# Fitting a nanobody to a cyanobacterial thioredoxin

A site that mixes greasy side chains with exposed backbone makes conflicting demands on a binder. The hydrocarbon needs a close-fitting cover, while backbone groups cut off from water need new hydrogen-bond partners. The region around the paired cysteines of this target, a thioredoxin family protein from Cyanophyceae, poses that problem.

Target sequence: MVLSVSERTFTKEVLESQVPVLVNFEAPWCGLCHIIKPLLLQFKSQCGEEIKLVEVNADDNFKLSTTYRLKTLPTLLLIQNGIVRKRLEGFRGREDFFAALSEIKDSYTNLPRTYNSTERRLKATTL

Starting nanobody: EVQLVESGGGVVQPGGSLRLSCVASRITVSNKLMAWYRQTPGNQRDWLATIENDDDTYYADSVKGRFTVSRDNAKNTVYLQMNSLRPEDTALYYCRDNFGKYWGQGTLVTVSS

The predicted pose of the binder on its target:
Amino acid sequence: MVLSVSERTFTKEVLESQVPVLVNFEAPWCGLCHIIKPLLLQFKSQCGEEIKLVEVNADDNFKLSTTYRLKTLPTLLLIQNGIVRKRLEGFRGREDFFAALSEIKDSYTNLPRTYNSTERRLKATTL
Amino acid sequence: EVQLVESGGGVVQPGGSLRLSCVASRITVSNKLMAWYRQTPGNQRDWLATIENDDDTYYADSVKGRFTVSRDNAKNTVYLQMNSLRPEDTALYYCRDNFGKYWGQGTLVTVSS
Repeated sequence: MVLSVSERTFTKEVLESQVPVLVNFEAPWCGLCHIIKPLLLQFKSQCGEEIKLVEVNADDNFKLSTTYRLKTLPTLLLIQNGIVRKRLEGFRGREDFFAALSEIKDSYTNLPRTYNSTERRLKATTL
Repeated sequence: EVQLVESGGGVVQPGGSLRLSCVASRITVSNKLMAWYRQTPGNQRDWLATIENDDDTYYADSVKGRFTVSRDNAKNTVYLQMNSLRPEDTALYYCRDNFGKYWGQGTLVTVSS
């Protein structure tokens, strides 16, 4: 199950999390959001101990949608120590969504990777 | 102005079939992710089916095996073939692209015994 997070719980569940949080912004009207759900469940089963996966309904959480300037859905934000480390958006289909999840999984699922990812870091917006 | 026009709705007996059409103007349906939804009075729109830009298709459990989404790029049209219709399929049906500012007016399907 993917934890649903709202404006009321976002600080506790995301910004104050002790592990990196992958935030999937979605909405009921988003056709791609419906078909990538199995990929999110697979991701959680593979690395839910190293990366916390949460879901935010962009329609019900307007302040979050505005704060993070959502333009397309789904949008993935990887947030670590309250800072947006990666922003992945503009997905055209399941294949490029799967590739984005796979990249995150490869970067964060191995315990010996404490030194990792300095060469591939995306500059993230903290807003 | 951009329009999505749903058609093909009507009254049908249980067990019957209908094919809905979604014709787009000013946008193309080719290489776009398109989806079908339905809505009953007083409820939110329910997702039914998605066709990806490469024509892979996905369905909600409630319609899997009975409904088929398809696309004809030459006619700029997305279809929903609905078979084995049930009274609970009675609803207003909509199509939409994934990034969607664009809803049509919908097409009404009534399944009555």

All structures and binding changes described here come from computation rather than experiment. Residues are numbered sequentially along each chain, without an antibody numbering scheme.

The nanobody covers the target's Trp29 to Ile35 and reaches neighboring segments at Thr72 and Leu73 and at Arg92 to Arg94, using its framework as well as its CDR loops. Each variant is made from, and compared with, the best design so far, called the baseline.

## Asn53Gly

Predicted affinity is higher with Asn53Gly. The binder's Asn53, in CDR2, only grazes the target's Arg92, and glycine makes no lasting contact, so the contacts do not explain the gain. Glycine may let the loop turn more comfortably. This variant becomes the baseline.

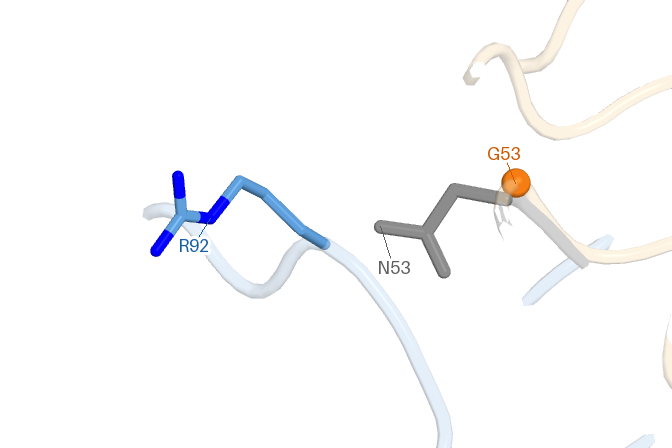
Asn53Gly near the target's Arg92, with the old side chain in gray, the new one in orange and target residues in blue. These views use one predicted model apiece and draw its polar contacts as dashes; a bond that most other predictions lack is treated as absent in the text.

## Ala35Leu

Ala35Leu is predicted to be very harmful. The binder's Ala35, at the end of CDR1, lightly touches the target's Gly31, and with leucine there the complex has no reliable model. A light contact need not mean spare room: leucine probably crowds the target's backbone or nearby binder residues.

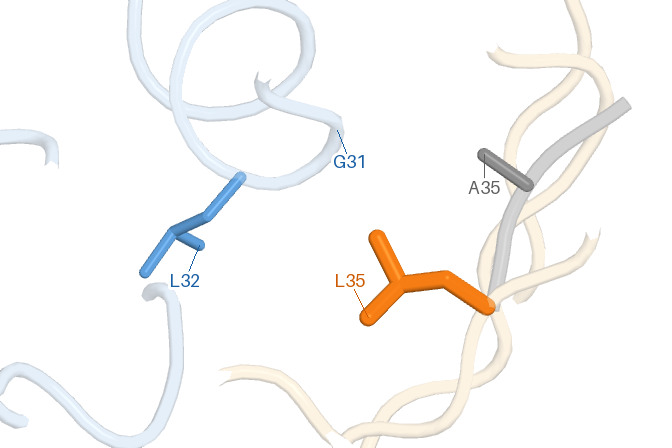
Ala35Leu beside the target's Gly31 and Leu32.

## Arg96Trp, Asn98Trp and Gly100Ser

Together, Arg96Trp, Asn98Trp and Gly100Ser give much lower predicted affinity. In the baseline's CDR3, Arg96 rests against the target's Trp29 and Gly100 brushes it, while Asn98 hydrogen-bonds to the target backbone at Gly31, Leu32 and Leu73. The variant finds no convincing placement. Two tryptophans may overfill this space, although no single substitution can be blamed.

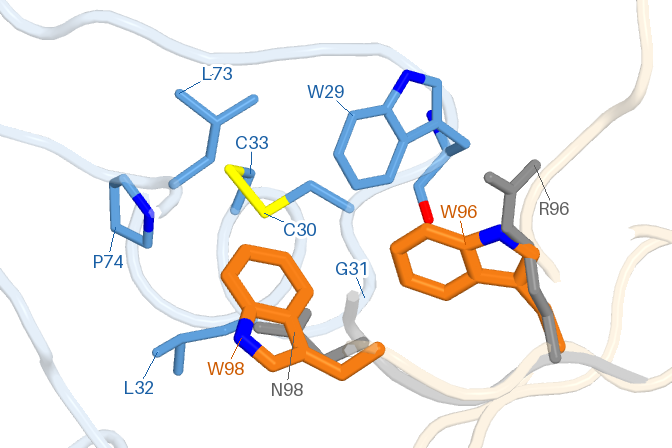
Asn98Trp and Arg96Trp overlaid on the baseline pose, near the target's Trp29 to Cys33, Leu73 and Pro74.

## Asn98Leu

Asn98Leu alone lowers predicted affinity sharply, leaving the binding mode uncertain. Leucine is close to asparagine in size, but its side chain can neither donate nor accept hydrogen bonds. The likely cost is that the target backbone at Gly31, Leu32 and Leu73 would be covered without a polar partner.

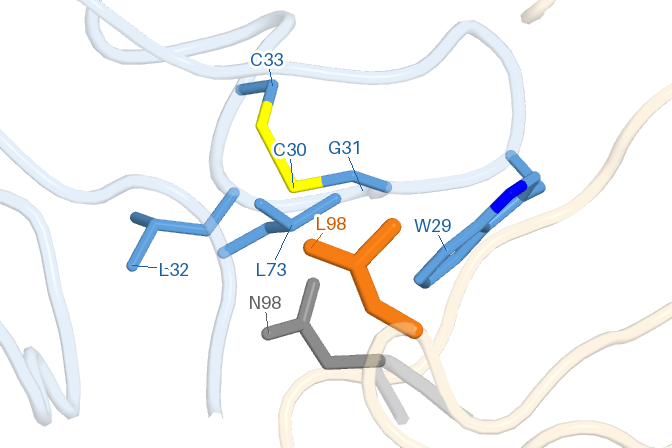
Asn98Leu overlaid on the baseline pose, with the target's Trp29 to Cys33 and Leu73.

## Thr50Asn, Tyr58Arg and Asn98Phe

The combination of Thr50Asn, Tyr58Arg and Asn98Phe is predicted to be strongly harmful. In CDR2, Thr50 bonds to the backbone of the target's Gly31 and lies against its Ile35, while Tyr58 covers the target's Ile35 and Arg94. No dependable complex emerges. Losing the Asn98 amide could suffice, so this says little about the CDR2 changes.

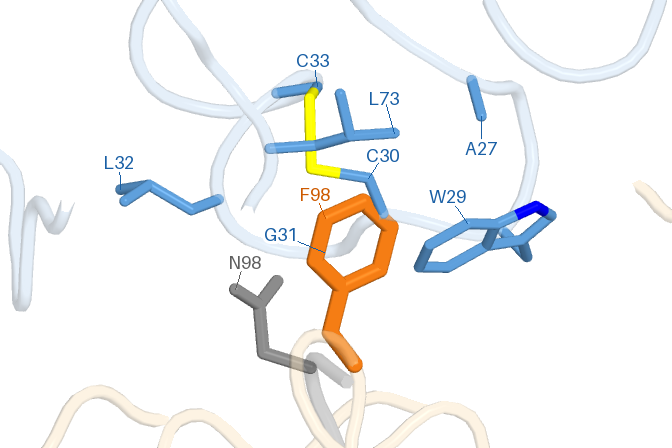
Asn98Phe overlaid on the baseline pose, near the target's Ala27, Trp29 to Cys33 and Leu73.

## Leu33Phe, Asn98Phe and Lys101Pro

Predicted affinity is far lower with Leu33Phe, Asn98Phe and Lys101Pro. The binder's Leu33, in CDR1, sits against the target's Gly31 and Leu32, whereas Lys101, in CDR3, has no persistent partner in this baseline. The variant cannot be placed with confidence. The missing Asn98 hydrogen bonds are again a plausible cause, masking any effect of the other substitutions.

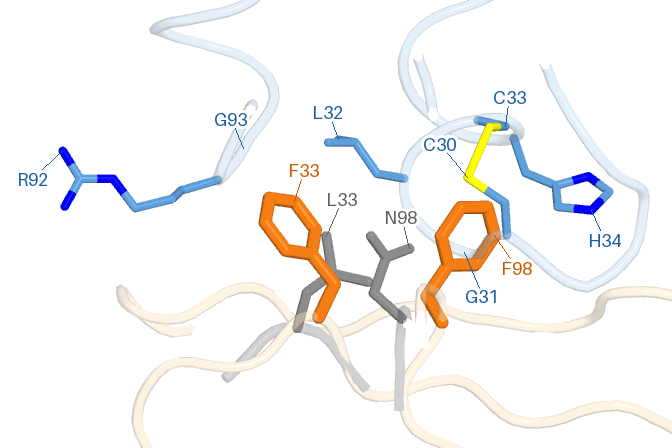
Asn98Phe and Leu33Phe overlaid on the baseline pose, with the target's Cys30 to His34, Arg92 and Gly93.

## Glu52Tyr, Tyr58Ile and Phe99Leu

Glu52Tyr, Tyr58Ile and Phe99Leu are jointly predicted to be harmful, and the nanobody adopts a different pose. Glu52, in CDR2, lies against the target's Ile35 and Arg94 and bonds to the latter's backbone. Tyr52 instead meets the target's Thr66 and Arg69 and bonds to its backbone at Arg69 and Leu70.

Ile58 loses the contacts that tyrosine makes. In CDR3, Leu99 spreads along the target's Leu70 to Leu73, where Phe99 rests on Thr72 alone. These new contacts apparently do not repay the loss of the original fit.

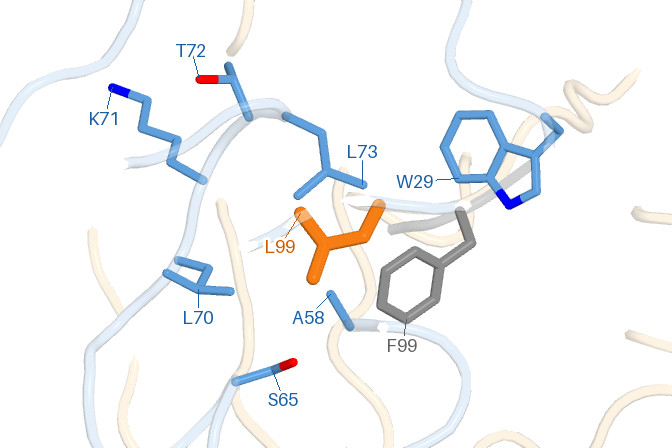
Phe99Leu with the old binder overlaid on the new pose, near the target's Trp29 and Leu70 to Leu73.

## Gly100Asp

Gly100Asp is predicted to be harmless, with affinity essentially unchanged. Aspartate skims the target's Trp29 just as glycine does, and the binder's Lys101 now leans on that ring. Position 100 seems exposed enough to tolerate a charge. With no clear gain, the baseline keeps glycine.

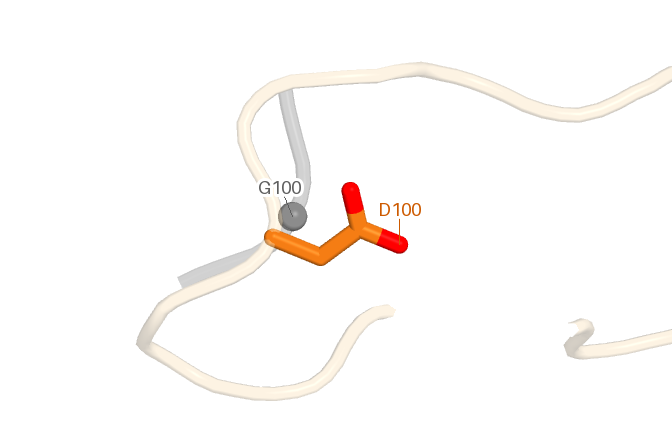
Gly100Asp, with no target residue close enough to be drawn.

## Leu33Thr, Tyr58Phe and Phe99Met

Combining Leu33Thr, Tyr58Phe and Phe99Met makes predicted affinity much lower, and no trustworthy pose remains. The substitutions shorten the binder side chain over the target's Gly31 and Leu32, remove a hydroxyl near its Ile35 and Arg94, and replace the ring on its Thr72. Modest changes may add up, but their shares are unknown.

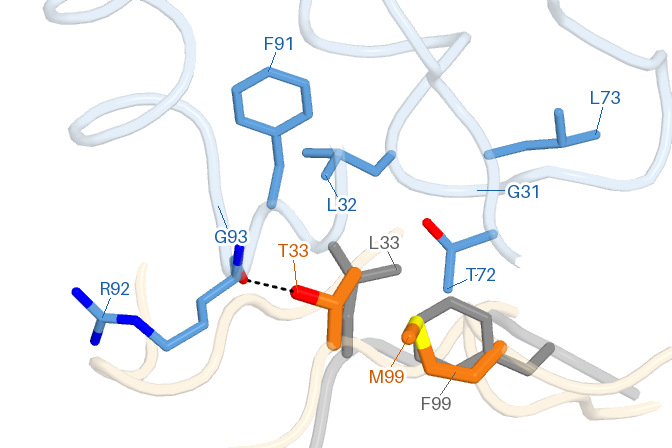
Leu33Thr and Phe99Met, with the target's Gly31, Leu32, Thr72, Leu73 and Phe91 to Gly93.

## Leu33Asn, Glu52Arg and Arg96Lys

Leu33Asn, Glu52Arg and Arg96Lys are predicted to be very harmful as a set, with no well-defined complex. Asparagine brings a polar group to the target's greasy Leu32, arginine brings positive charge toward its Arg92 and Arg94, and lysine removes the flat guanidinium group near its Trp29. Any of these could contribute.

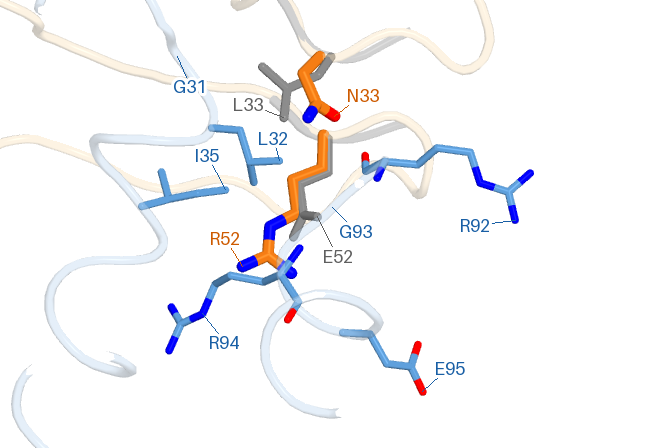
Glu52Arg and Leu33Asn overlaid on the baseline pose, near the target's Gly31, Leu32, Ile35 and Arg92 to Glu95.

## Leu33Ile, Arg96Ile and Gly100Phe

With Leu33Ile, Arg96Ile and Gly100Phe, predicted affinity is much higher. The binder's Ile33 keeps the contact with the target's Leu32 but trades Gly31 for Arg92. Ile96 takes over from arginine against the target's Trp29, offering the ring an uncharged hydrocarbon surface. Phe100, despite its size, only grazes that ring.

Other binder residues adjust. Framework Tyr37 shifts a backbone hydrogen bond from the target's Gly31 to Pro28 and nestles against that proline, while Thr50 closes in on Gly31. Lys101 now lies on the target's Trp29 and forms a salt bridge with its Asp59. The gain may reflect better seating overall, and no one substitution can claim it. All three join Gly53 in the new baseline.

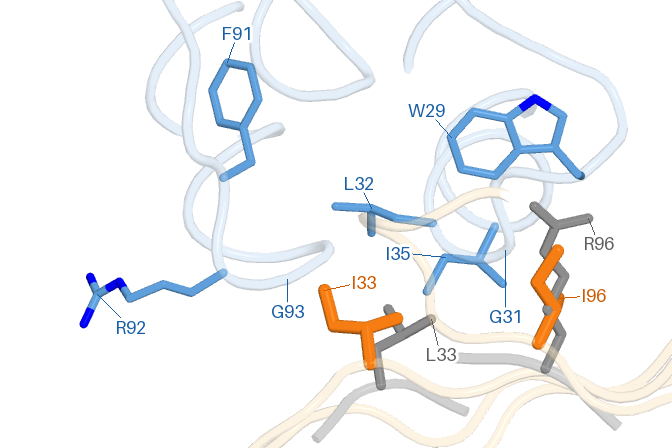
Leu33Ile and Arg96Ile, with the target's Trp29, Gly31, Leu32, Ile35 and Phe91 to Gly93.

## Lys101Pro

On this baseline, Lys101Pro is predicted to be harmful. Proline still lies against the target's Trp29 but cannot form the salt bridge to its Asp59. The binder's Ile96 also loses its hold on Trp29, suggesting that proline's constrained backbone disturbs CDR3.

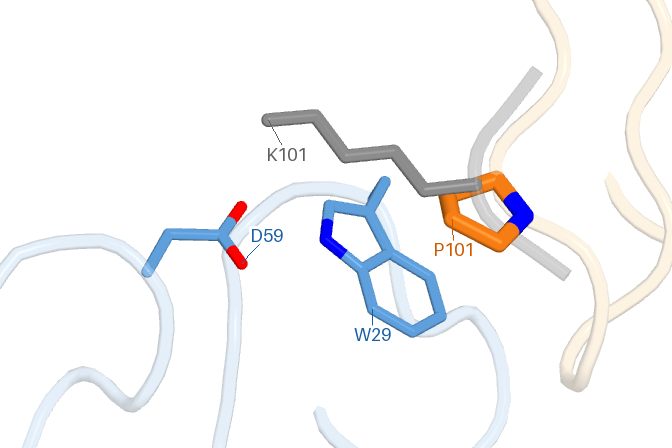
Lys101Pro beside the target's Trp29 and Asp59.

## Glu52Lys, Ile96Asn and Phe99Leu

Predicted affinity falls steeply with Glu52Lys, Ile96Asn and Phe99Leu, and the pose becomes unreliable. Baseline Glu52 touches the target's Ile35 and Gly93 and bonds to the Arg94 backbone. Lysine reverses its charge, asparagine weakens the nonpolar cover on the target's Trp29, and leucine removes the ring from its Thr72. These effects cannot be separated.

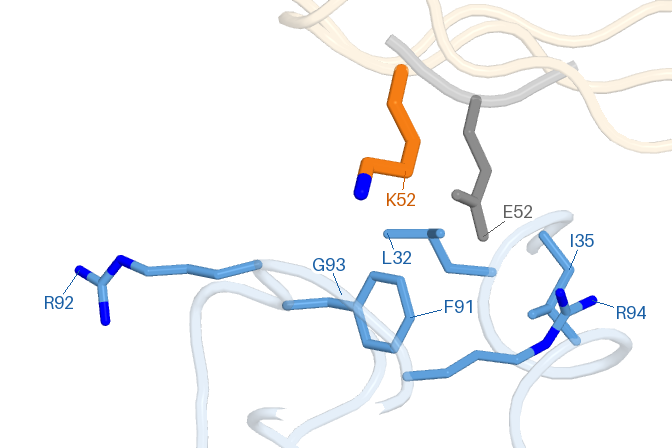
Glu52Lys near the target's Leu32, Ile35 and Phe91 to Arg94.

## Asn98Tyr

Asn98Tyr is predicted to be severely harmful, with no credible docked arrangement. Tyrosine can form hydrogen bonds, but its hydroxyl sits beyond a bulky ring, probably out of register with the target backbone at Gly31, Leu32 and Leu73. Taken with the leucine variant, this suggests that the position needs both polarity and compactness.

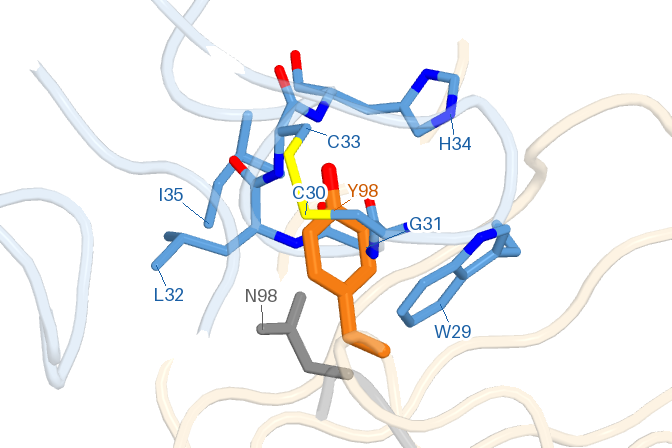
Asn98Tyr overlaid on the baseline pose, with the target's Trp29 to Ile35.

## Thr50Leu

Thr50Leu gives far lower predicted affinity and no settled pose. The binder's threonine bonds to the backbone of the target's Gly31 while fitting against that residue and Ile35. Leucine might suit the target's isoleucine, but it lacks the hydroxyl and is probably too large to sit so near the backbone.

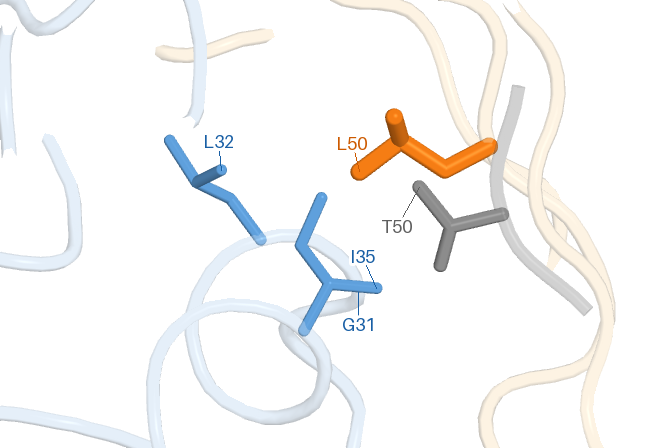
Thr50Leu beside the target's Gly31, Leu32 and Ile35.

## Lys101Gly

Predicted affinity is lower with Lys101Gly. Glycine makes only glancing contact with the target's Trp29 and offers its Asp59 no charge. Since flexible glycine and rigid proline both fare worse than lysine, the salt bridge that both lose is the simplest shared explanation.

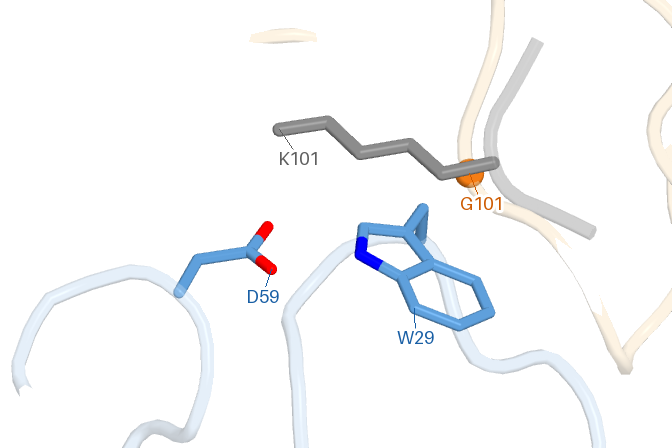
Lys101Gly near the target's Trp29 and Asp59.

## Asp97Leu, Phe100Val and Lys101Ile

The CDR3 substitutions Asp97Leu, Phe100Val and Lys101Ile are predicted to be very harmful together, leaving no clear binding mode. Asp97 and Phe100 have only marginal contact with the target's Trp29, but may support the loop's shape. Isoleucine also gives up the salt bridge to the target's Asp59. The contacts alone do not account for so large a loss.

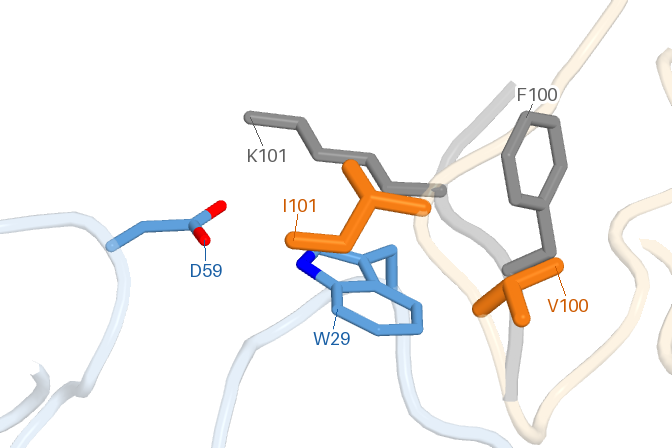
Lys101Ile and Phe100Val overlaid on the baseline pose, with the target's Trp29 and Asp59.

## Glu52Val

Glu52Val brings a large drop in predicted affinity. Valine stays only loosely in touch with the target's Ile35, Arg92 and Gly93, and the hydrogen bond to its Arg94 backbone disappears. Farther away, the binder's Ile96 slips off the target's Trp29. Glutamate's reach and carboxylate therefore seem to help seat the whole nanobody.

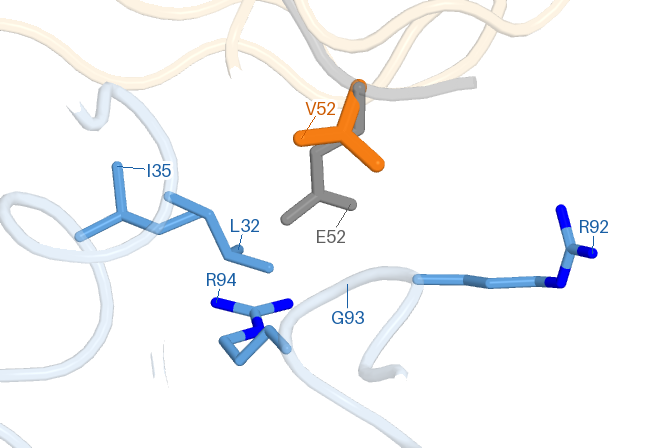
Glu52Val beside the target's Leu32, Ile35 and Arg92 to Arg94.

## The resulting design

The best design overall carries Leu33Ile, Asn53Gly, Arg96Ile and Gly100Phe. Its predicted affinity is much higher than that of the starting nanobody, and its interface is modelled with confidence.

Final sequence: EVQLVESGGGVVQPGGSLRLSCVASRITVSNKIMAWYRQTPGNQRDWLATIEGDDDTYYADSVKGRFTVSRDNAKNTVYLQMNSLRPEDTALYYCIDNFFKYWGQGTLVTVSS

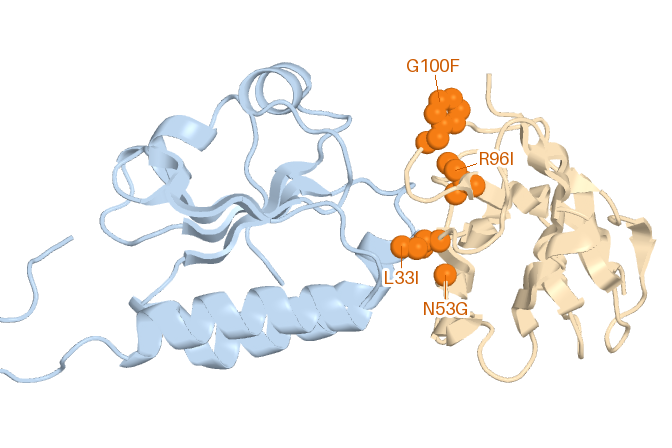
The final complex, with the target in pale blue, the binder in pale orange and side chains that differ from the start as orange spheres.

## What this target wants from a binder

The predictions favor precisely sized polar side chains facing the target's backbone. The binder's Asn98 offers a compact amide to Gly31, Leu32 and Leu73, its Thr50 a small hydroxyl residue to Gly31, and its Glu52 a long acidic arm to Arg94. Each has a single substitution that is predicted to be very harmful.

Around these bonds, the predictions favor close nonpolar packing. The target's Trp29 is surrounded by the binder's Tyr37, Ile96, Trp103 and Lys101, whose positive charge also pairs with the target's Asp59. The binder's Ile33 covers Leu32, its Trp47 and Tyr58 cover Ile35, and its Phe99 rests on Thr72. Of these packing residues, only Lys101 is tested alone and the framework residues are never varied, so the individual needs of the others are less certain.

On the binder, the models prefer glycine to asparagine at 53 and allow some latitude at 100. They argue against added bulk at 35, hydrophobic or aromatic replacements at 50, 52 and 98, and loss of the lysine at 101 once it reaches the target's Asp59.